Changing a minibinder against CheW

The target is the purine-binding chemotaxis protein CheW from a Bdellovibrionales bacterium.

Target sequence: MSDSNKNEGEIRQYLGFSLNGQRYGLPIGSVKEISTVAEVTTVPRVPKFVLGVMNLRGKIIPVIDLRVRFEVEVTPFTRDTCIVIVEGIQGEVGLVVDKVEEVLNFVETQVKAPPAMGSEAFMKYVNGIARFNDELVMLVDVQHVMSFQEFQDVLSPTPEEAA

Starting binder sequence: MRRRLDREFESIDEVFEFLEEALESGDDELFREAKRYARRYALRALDAEEDSDDDDDDDEYIVAWKLVYYLHKFGALRAARRRRQ

A model of the two together, with the target as the first chain:
Amino acid sequence: MSDSNKNEGEIRQYLGFSLNGQRYGLPIGSVKEISTVAEVTTVPRVPKFVLGVMNLRGKIIPVIDLRVRFEVEVTPFTRDTCIVIVEGIQGEVGLVVDKVEEVLNFVETQVKAPPAMGSEAFMKYVNGIARFNDELVMLVDVQHVMSFQEFQDVLSPTPEEAA
Amino acid sequence: MRRRLDREFESIDEVFEFLEEALESGDDELFREAKRYARRYALRALDAEEDSDDDDDDDEYIVAWKLVYYLHKFGALRAARRRRQ
Repeated sequence: MSDSNKNEGEIRQYLGFSLNGQRYGLPIGSVKEISTVAEVTTVPRVPKFVLGVMNLRGKIIPVIDLRVRFEVEVTPFTRDTCIVIVEGIQGEVGLVVDKVEEVLNFVETQVKAPPAMGSEAFMKYVNGIARFNDELVMLVDVQHVMSFQEFQDVLSPTPEEAA
Repeated sequence: MRRRLDREFESIDEVFEFLEEALESGDDELFREAKRYARRYALRALDAEEDSDDDDDDDEYIVAWKLVYYLHKFGALRAARRRRQ
């Protein structure tokens, strides 16, 4: 009986980050760690939004530049630029962000899901919006930032020790 | 007559016109202002959903998402125009 309002009372936690002055959130349960951009190795013949790959404890993971993915202005990396490692649809993927911000806490009713308006490229990557103070926060769908096919295009063949 | 009054716009179409005119002007500061206003309008729509003058929560929710879509669309168009440089 105490669970009647469970969905409205549950806290959803997001790692806040920014791209080009706009605030975003990543589901905190998907975040593995944060790393530096210096560890990325560029690779040829990949889509423009792919910065390259990085070696994370013996695994090669793709790294994508969310500014390019979301079609916003690209500026030079700064000291705040970093890579957020998340669990994507086929494994870990690194997301280049302009700056990691604070953890955001929303009750479920504060998160507004998109209407069924058809898919635009940007809207496929965002599955919610919420208010944080006087800012609009866009909540990233980590499963759609990189598709199955895009994973395969970057990591095929997998560098599993070339063995 | 005054398309961009210093007052709150009463409809999403007025916000859309402001964004479009700012983009067409080529004025970076005006476009930044238009984006800021659109974000504030979206936030007010989200607040109105909670305060709701009735059961119009779904209407204000859709207004907020349309503004998110407009912000992205015009941002992408502007980024594309700047790459022409």

All structures and binding outcomes here come from computation, and none has been measured.

What happens when the binder takes L43F in helix 3 and R82Y in helix 4? Predicted affinity stays about the same, and the starting design remains the current lead. Phe43 keeps leucine's contacts with target Arg131 and Leu136 but trades Asp134 and Glu135 for Ala130, while uncharged Tyr82 gives up a salt bridge to target Glu73. The binder also settles differently, bringing its Arg39 to the target's Asp134 backbone, so gains may offset losses.

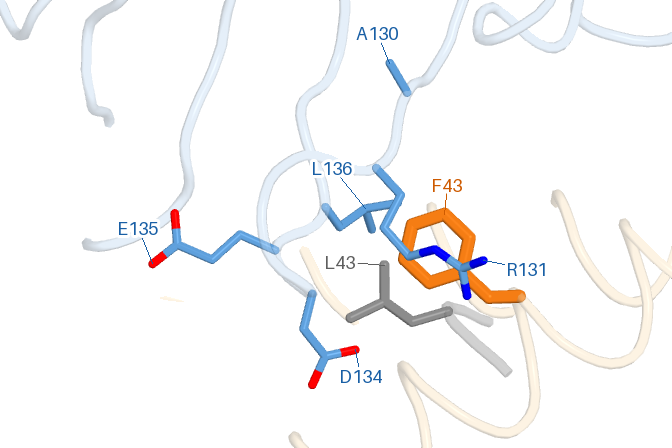
L43F beside target Ala130, Arg131, Asp134, Glu135 and Leu136, with the old side chain gray, the new one orange and target residues blue. Dashes in these pictures mark polar contacts in a single prediction; the text counts only contacts that most of the models share.

How does A76H, in helix 4, fare? It ranks worse and is dropped. The binder's small Ala76 rests against target Glu71, whereas the histidine version cannot be placed reliably on the target. The ring may fit this spot poorly.

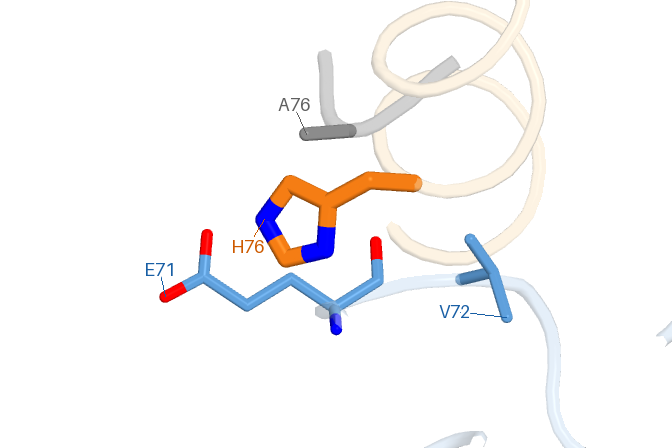
A76H with target Glu71 and Val72.

What do L46V and E49A do together in helix 3? They make a poorer predicted binder and are not kept. Binder Leu46 only grazes target Lys112 and Leu136, and valine sits against Leu136. Ala49 loses glutamate's salt bridge to Lys112, and two hydrogen bonds from helix 4 to the target backbone also disappear. The lost charge pair may matter, but the two changes cannot be separated.

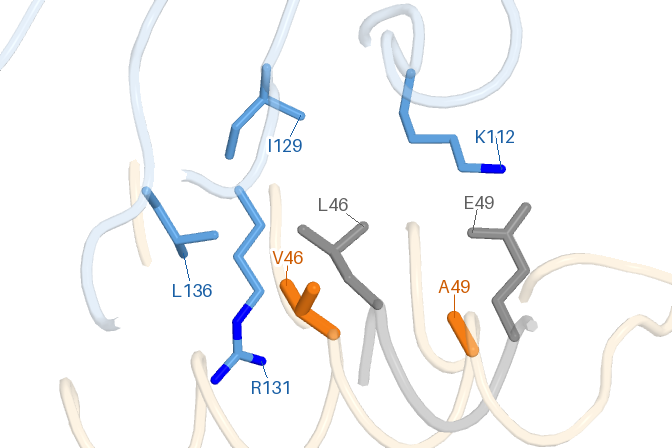
L46V and E49A with target Lys112, Ile129, Arg131 and Leu136.

What is the effect of D47Q in helix 3? The modelled interaction is essentially unchanged, so Asp47 stays. Its salt bridge to target Arg131 becomes a hydrogen bond from glutamine, suggesting that a neutral polar partner serves this arginine about as well as an acid.

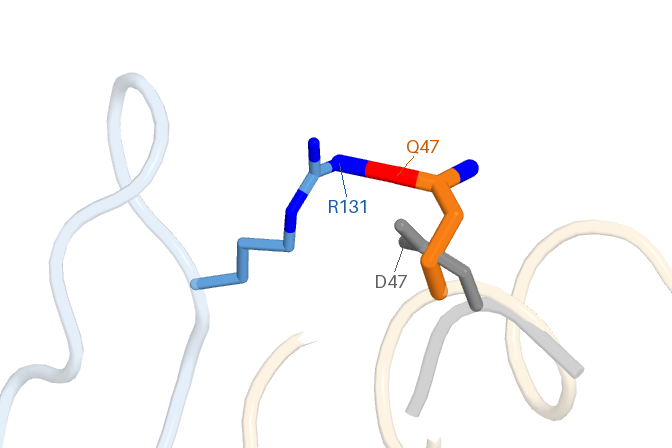
D47Q with target Arg131.

How does R82K, near the end of helix 4, compare? The calculation favors it, and it becomes the current lead. Lysine keeps arginine's positive charge and its salt bridge to target Glu73. Elsewhere, the binder's Tyr61 and Trp65 lose interactions with target Lys112, so the contacts do not explain the gain.

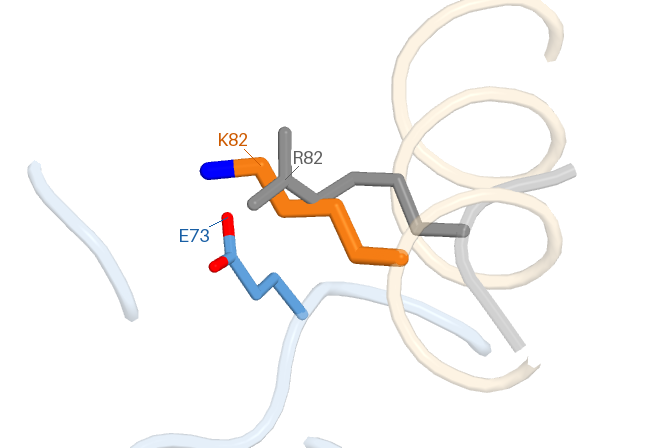
R82K with target Glu73.

What comes of Y61I in helix 4? This candidate is a better predicted binder and takes over as the current lead. Tyrosine lies against target Ala113 and Pro115 and hydrogen-bonds to the Ala113 backbone, while isoleucine only brushes that loop. However, binder Trp65 regains its hydrogen bond to the target's Lys112 backbone. The smaller neighbor may let the tryptophan seat better.

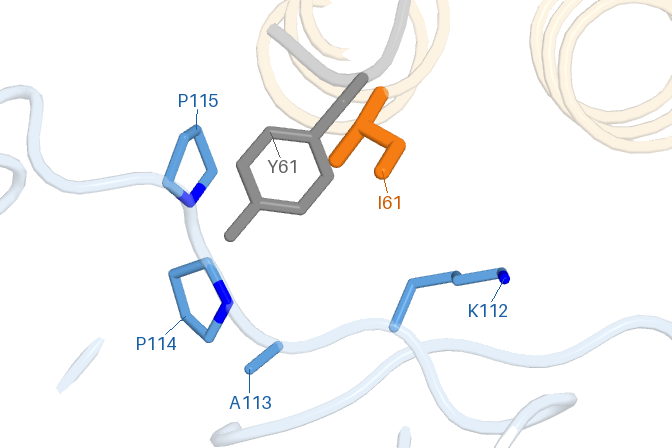
Y61I with target Lys112, Ala113, Pro114 and Pro115.

What does R44D do in helix 3? The ranking hardly moves, and Arg44 is retained. Neither side chain makes lasting contact with the target, which probably explains why reversing the charge matters so little.

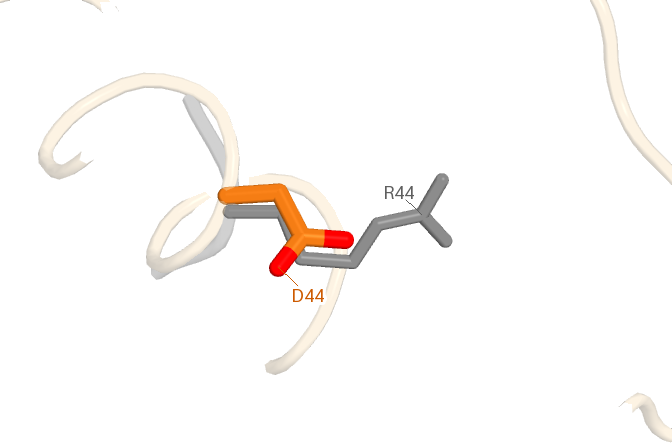
R44D, with no target residue near enough to draw.

How does the binder respond to L71F in helix 4? Predicted affinity is far lower, and the change is discarded. Binder Leu71 lightly touches target Leu136 and Met138, but phenylalanine leaves the complex without a trustworthy arrangement. Light contact need not mean spare room, and this spot may be shaped for leucine.

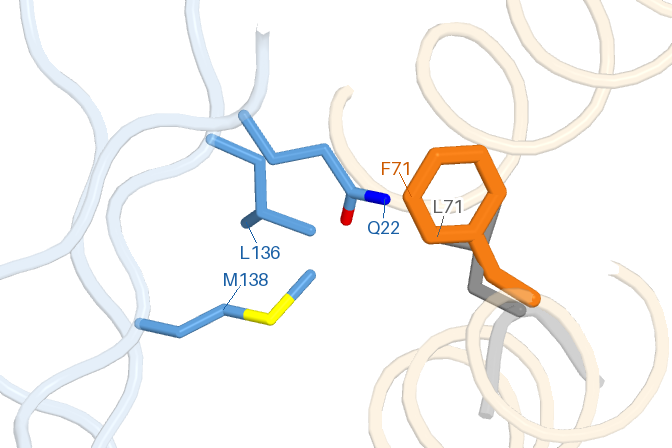
L71F with target Gln22, Leu136 and Met138.

What about L43P and E49I in helix 3, with V68L in helix 4? The calculation strongly disfavors the set, and none is kept. In the current lead, Leu43 covers target Arg131, Asp134, Glu135 and Leu136, Glu49 pairs with target Lys112, and Val68 meets target Ile129 and Met138. The candidate has no dependable docked position. Proline often disrupts helices, making it a plausible but unproven cause.

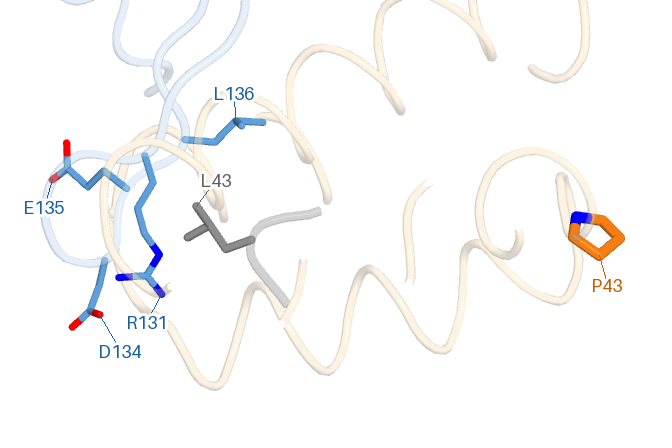
L43P overlaid on the earlier design's pose, with target Arg131, Asp134, Glu135 and Leu136.

Where does W65M, in helix 4, leave the design? It ranks far worse, so Trp65 stays. This binder tryptophan nestles among target Ala113 to Pro115, Met123 and Val126 to Ile129, and hydrogen-bonds to the backbone of Lys112 and Ala113. With methionine, no convincing complex emerges. A slim, flexible side chain probably cannot replace the broad ring and its hydrogen-bonding ability.

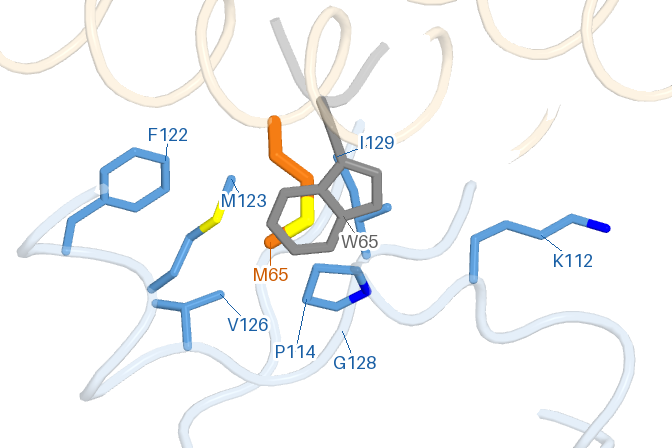
W65M with target Lys112, Pro114, Phe122, Met123, Val126, Gly128 and Ile129.

What follows from R39Y in helix 3? The modelled interaction gets much weaker, and the change is dropped. Binder Arg39 hydrogen-bonds to target Gln22. Tyrosine still touches Gln22 and reaches target Leu136 and Met138, but lacks that bond. The added nonpolar contact apparently cannot make up for arginine's long polar reach.

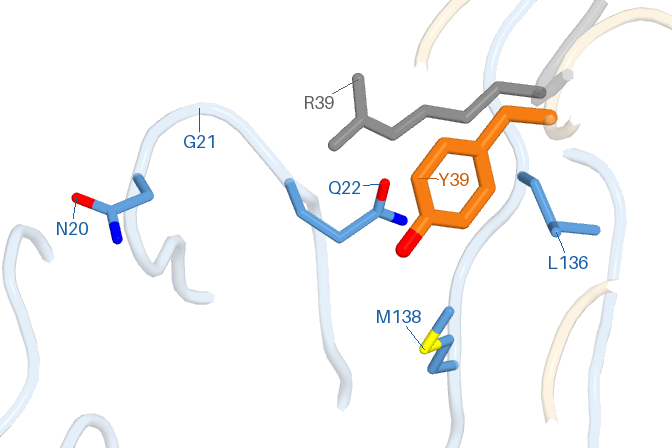
R39Y with target Gln22, Leu136 and Met138.

How do L46I in helix 3 and I62A in helix 4 perform together? Predicted affinity is higher, and both enter the current lead. Ile46 keeps the contact that leucine now makes with target Ile129 and adds Lys112, while Ala62 largely withdraws from target Pro115. Binder Glu50 also gains a salt bridge to Lys112, and binder Ile61 leans against it. A closer fit around that lysine may explain the gain, though neither change can be credited alone.

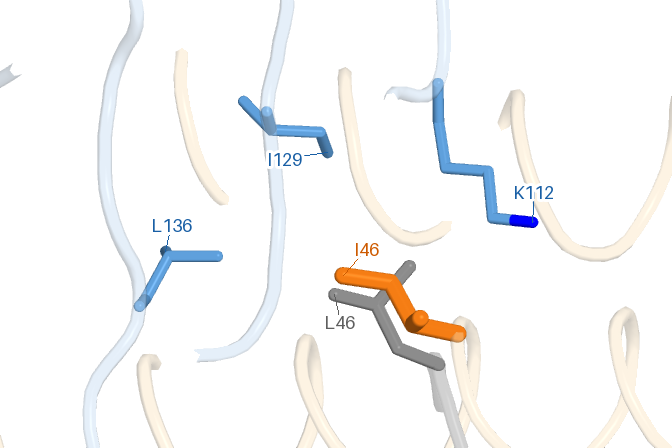
L46I with target Lys112, Ile129 and Leu136.

What is the result of D51E together with G75A and A76V in helix 4? The candidate ranks better, and all three are carried forward. Binder position 51 stays clear of the target. Gly75 only skims target Glu71, whereas Ala75 meets target Val72, and Val76 keeps the contact with Glu71. Modest added bulk may suit this loop, and alanine generally steadies a helix better than glycine, but the individual contributions are unknown.

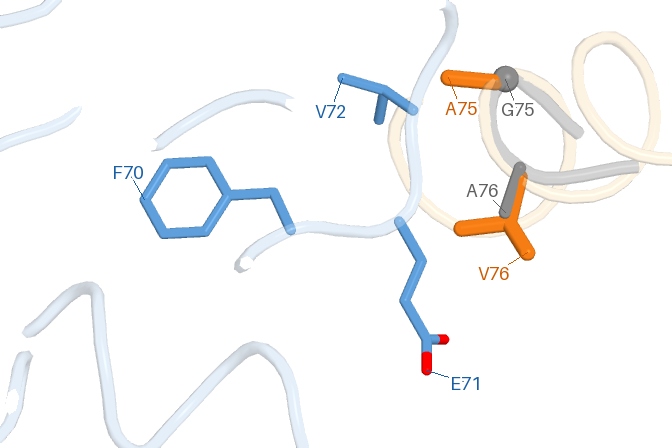
G75A and A76V with target Phe70, Glu71 and Val72.

What do Y70R, L71R and R83A bring to helix 4? The result is a far poorer predicted binder, and it is set aside. Binder positions 70 and 83 hold no lasting target contact before or after. Arg71 hydrogen-bonds to target Gln22, while binder Arg39 loses its own bond there, and binder Ala42 and Val68 part from target Leu136 and Met138, respectively. The new arginine may displace a useful partner and disturb a nonpolar patch.

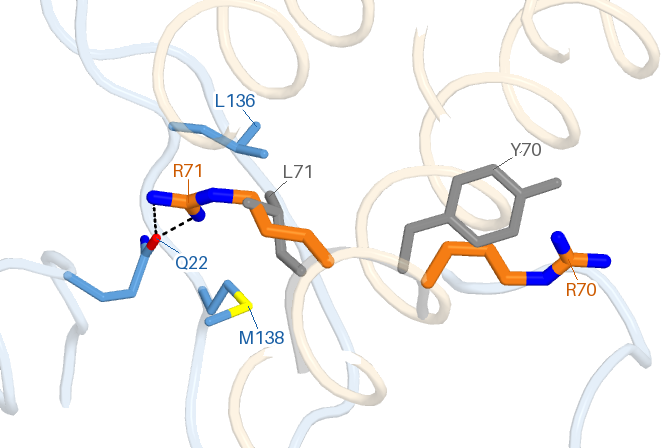
L71R and Y70R with target Gln22, Leu136 and Met138.

How does the combination of R44D, E49A and E50D compare? The calculation has no clear preference, so the current lead stands. Binder position 44 remains away from the target. Ala49 loses its salt bridge to target Lys112, but Asp50 preserves the one made by Glu50. A single acidic partner may be enough for this lysine.

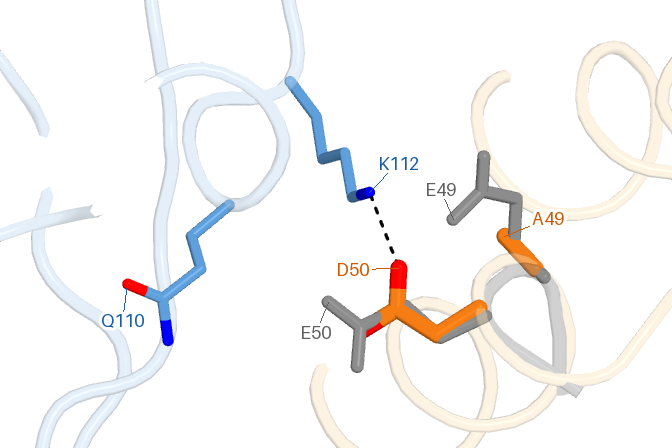
E49A and E50D with target Gln110 and Lys112.

What happens with M1S, at the binder's start, alongside R44D and L71R? Predicted affinity is much lower, and none is adopted. Binder positions 1 and 44 do not engage the target. Arg71 again bonds to target Gln22 as binder Arg39 lets go, and binder Ala42 again leaves target Leu136. This repeated pattern, with R44D neutral on its own earlier, points to L71R as the likely cause.

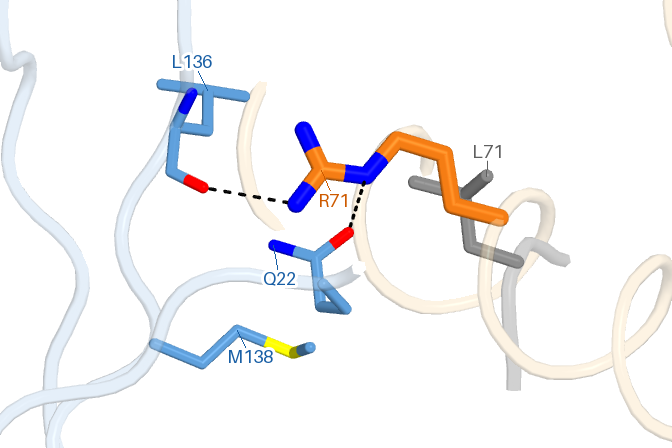
L71R with target Gln22, Leu136 and Met138.

How do H72I and V76I work out in helix 4? The pair is heavily disfavored by the calculation and is not kept. Binder His72 lies against target Phe70 and Phe122, while isoleucine only grazes Phe70. Ile76 still meets target Glu71, but binder Trp65 loses its hydrogen bond to the target's Lys112 backbone. Losing a flat ring beside two aromatic residues is a reasonable explanation, although the larger Ile76 may contribute.

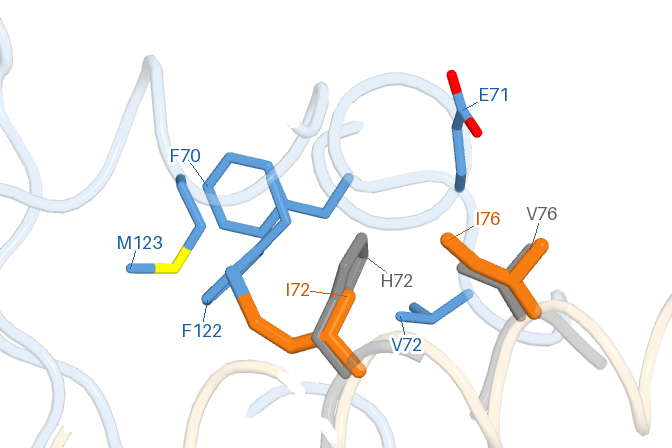
H72I and V76I with target Phe70, Glu71, Val72, Phe122 and Met123.

What does L19I do in helix 2? The modelled interaction becomes far weaker, so Leu19 stays. Neither side chain has a persistent target contact, yet binder Ala42 and Ala75 lose touch with target Leu136 and Val72, respectively. The effect is presumably indirect, perhaps through altered packing among the binder's helices.

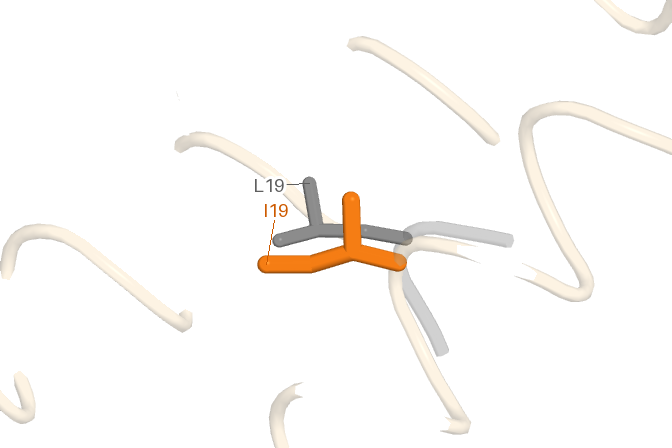
L19I, with no target residue close enough to show.

The best design overall carries L46I, D51E, Y61I, I62A, G75A, A76V and R82K. It ranks far better than the start, and its interface is predicted with confidence.

Final binder sequence: MRRRLDREFESIDEVFEFLEEALESGDDELFREAKRYARRYALRAIDAEEESDDDDDDDEIAVAWKLVYYLHKFAVLRAARKRRQ

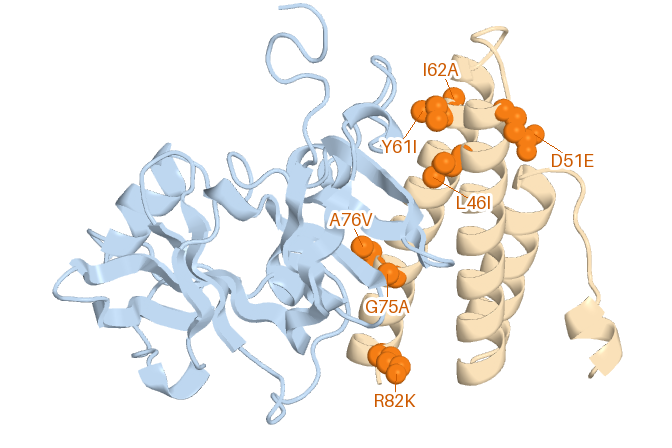
The final complex, with the target pale blue, the binder pale orange and side chains that differ from the start as orange spheres.

Against this target, the predictions favor an interface built from binder helices 3 and 4, with tryptophan at 65 filling the site between target Pro114, Met123 and Ile129. Nonpolar binder residues Ala42, Leu43, Ile46 and Val68 cover the strand surface around target Ile129, Leu136 and Met138, with Leu71 nearby. The best design also sets His72 against target Phe70 and Phe122, and compact Ala75 and Val76 against the target's Glu71 and Val72. At binder position 61, isoleucine is preferred to tyrosine.

For polar contacts, the calculations favor binder Arg39 facing target Gln22 and Lys82 facing target Glu73. Aspartate or glutamine at 47 suits target Arg131, and keeping an acid at 49 or 50 appears to suit target Lys112. They disfavor methionine at 65, tyrosine at 39, histidine at 76, phenylalanine and probably arginine at 71, and isoleucine at 19, even though that position lies away from the interface. Proline at 43 and isoleucine at 72 also call for caution, though each was tried only alongside other changes.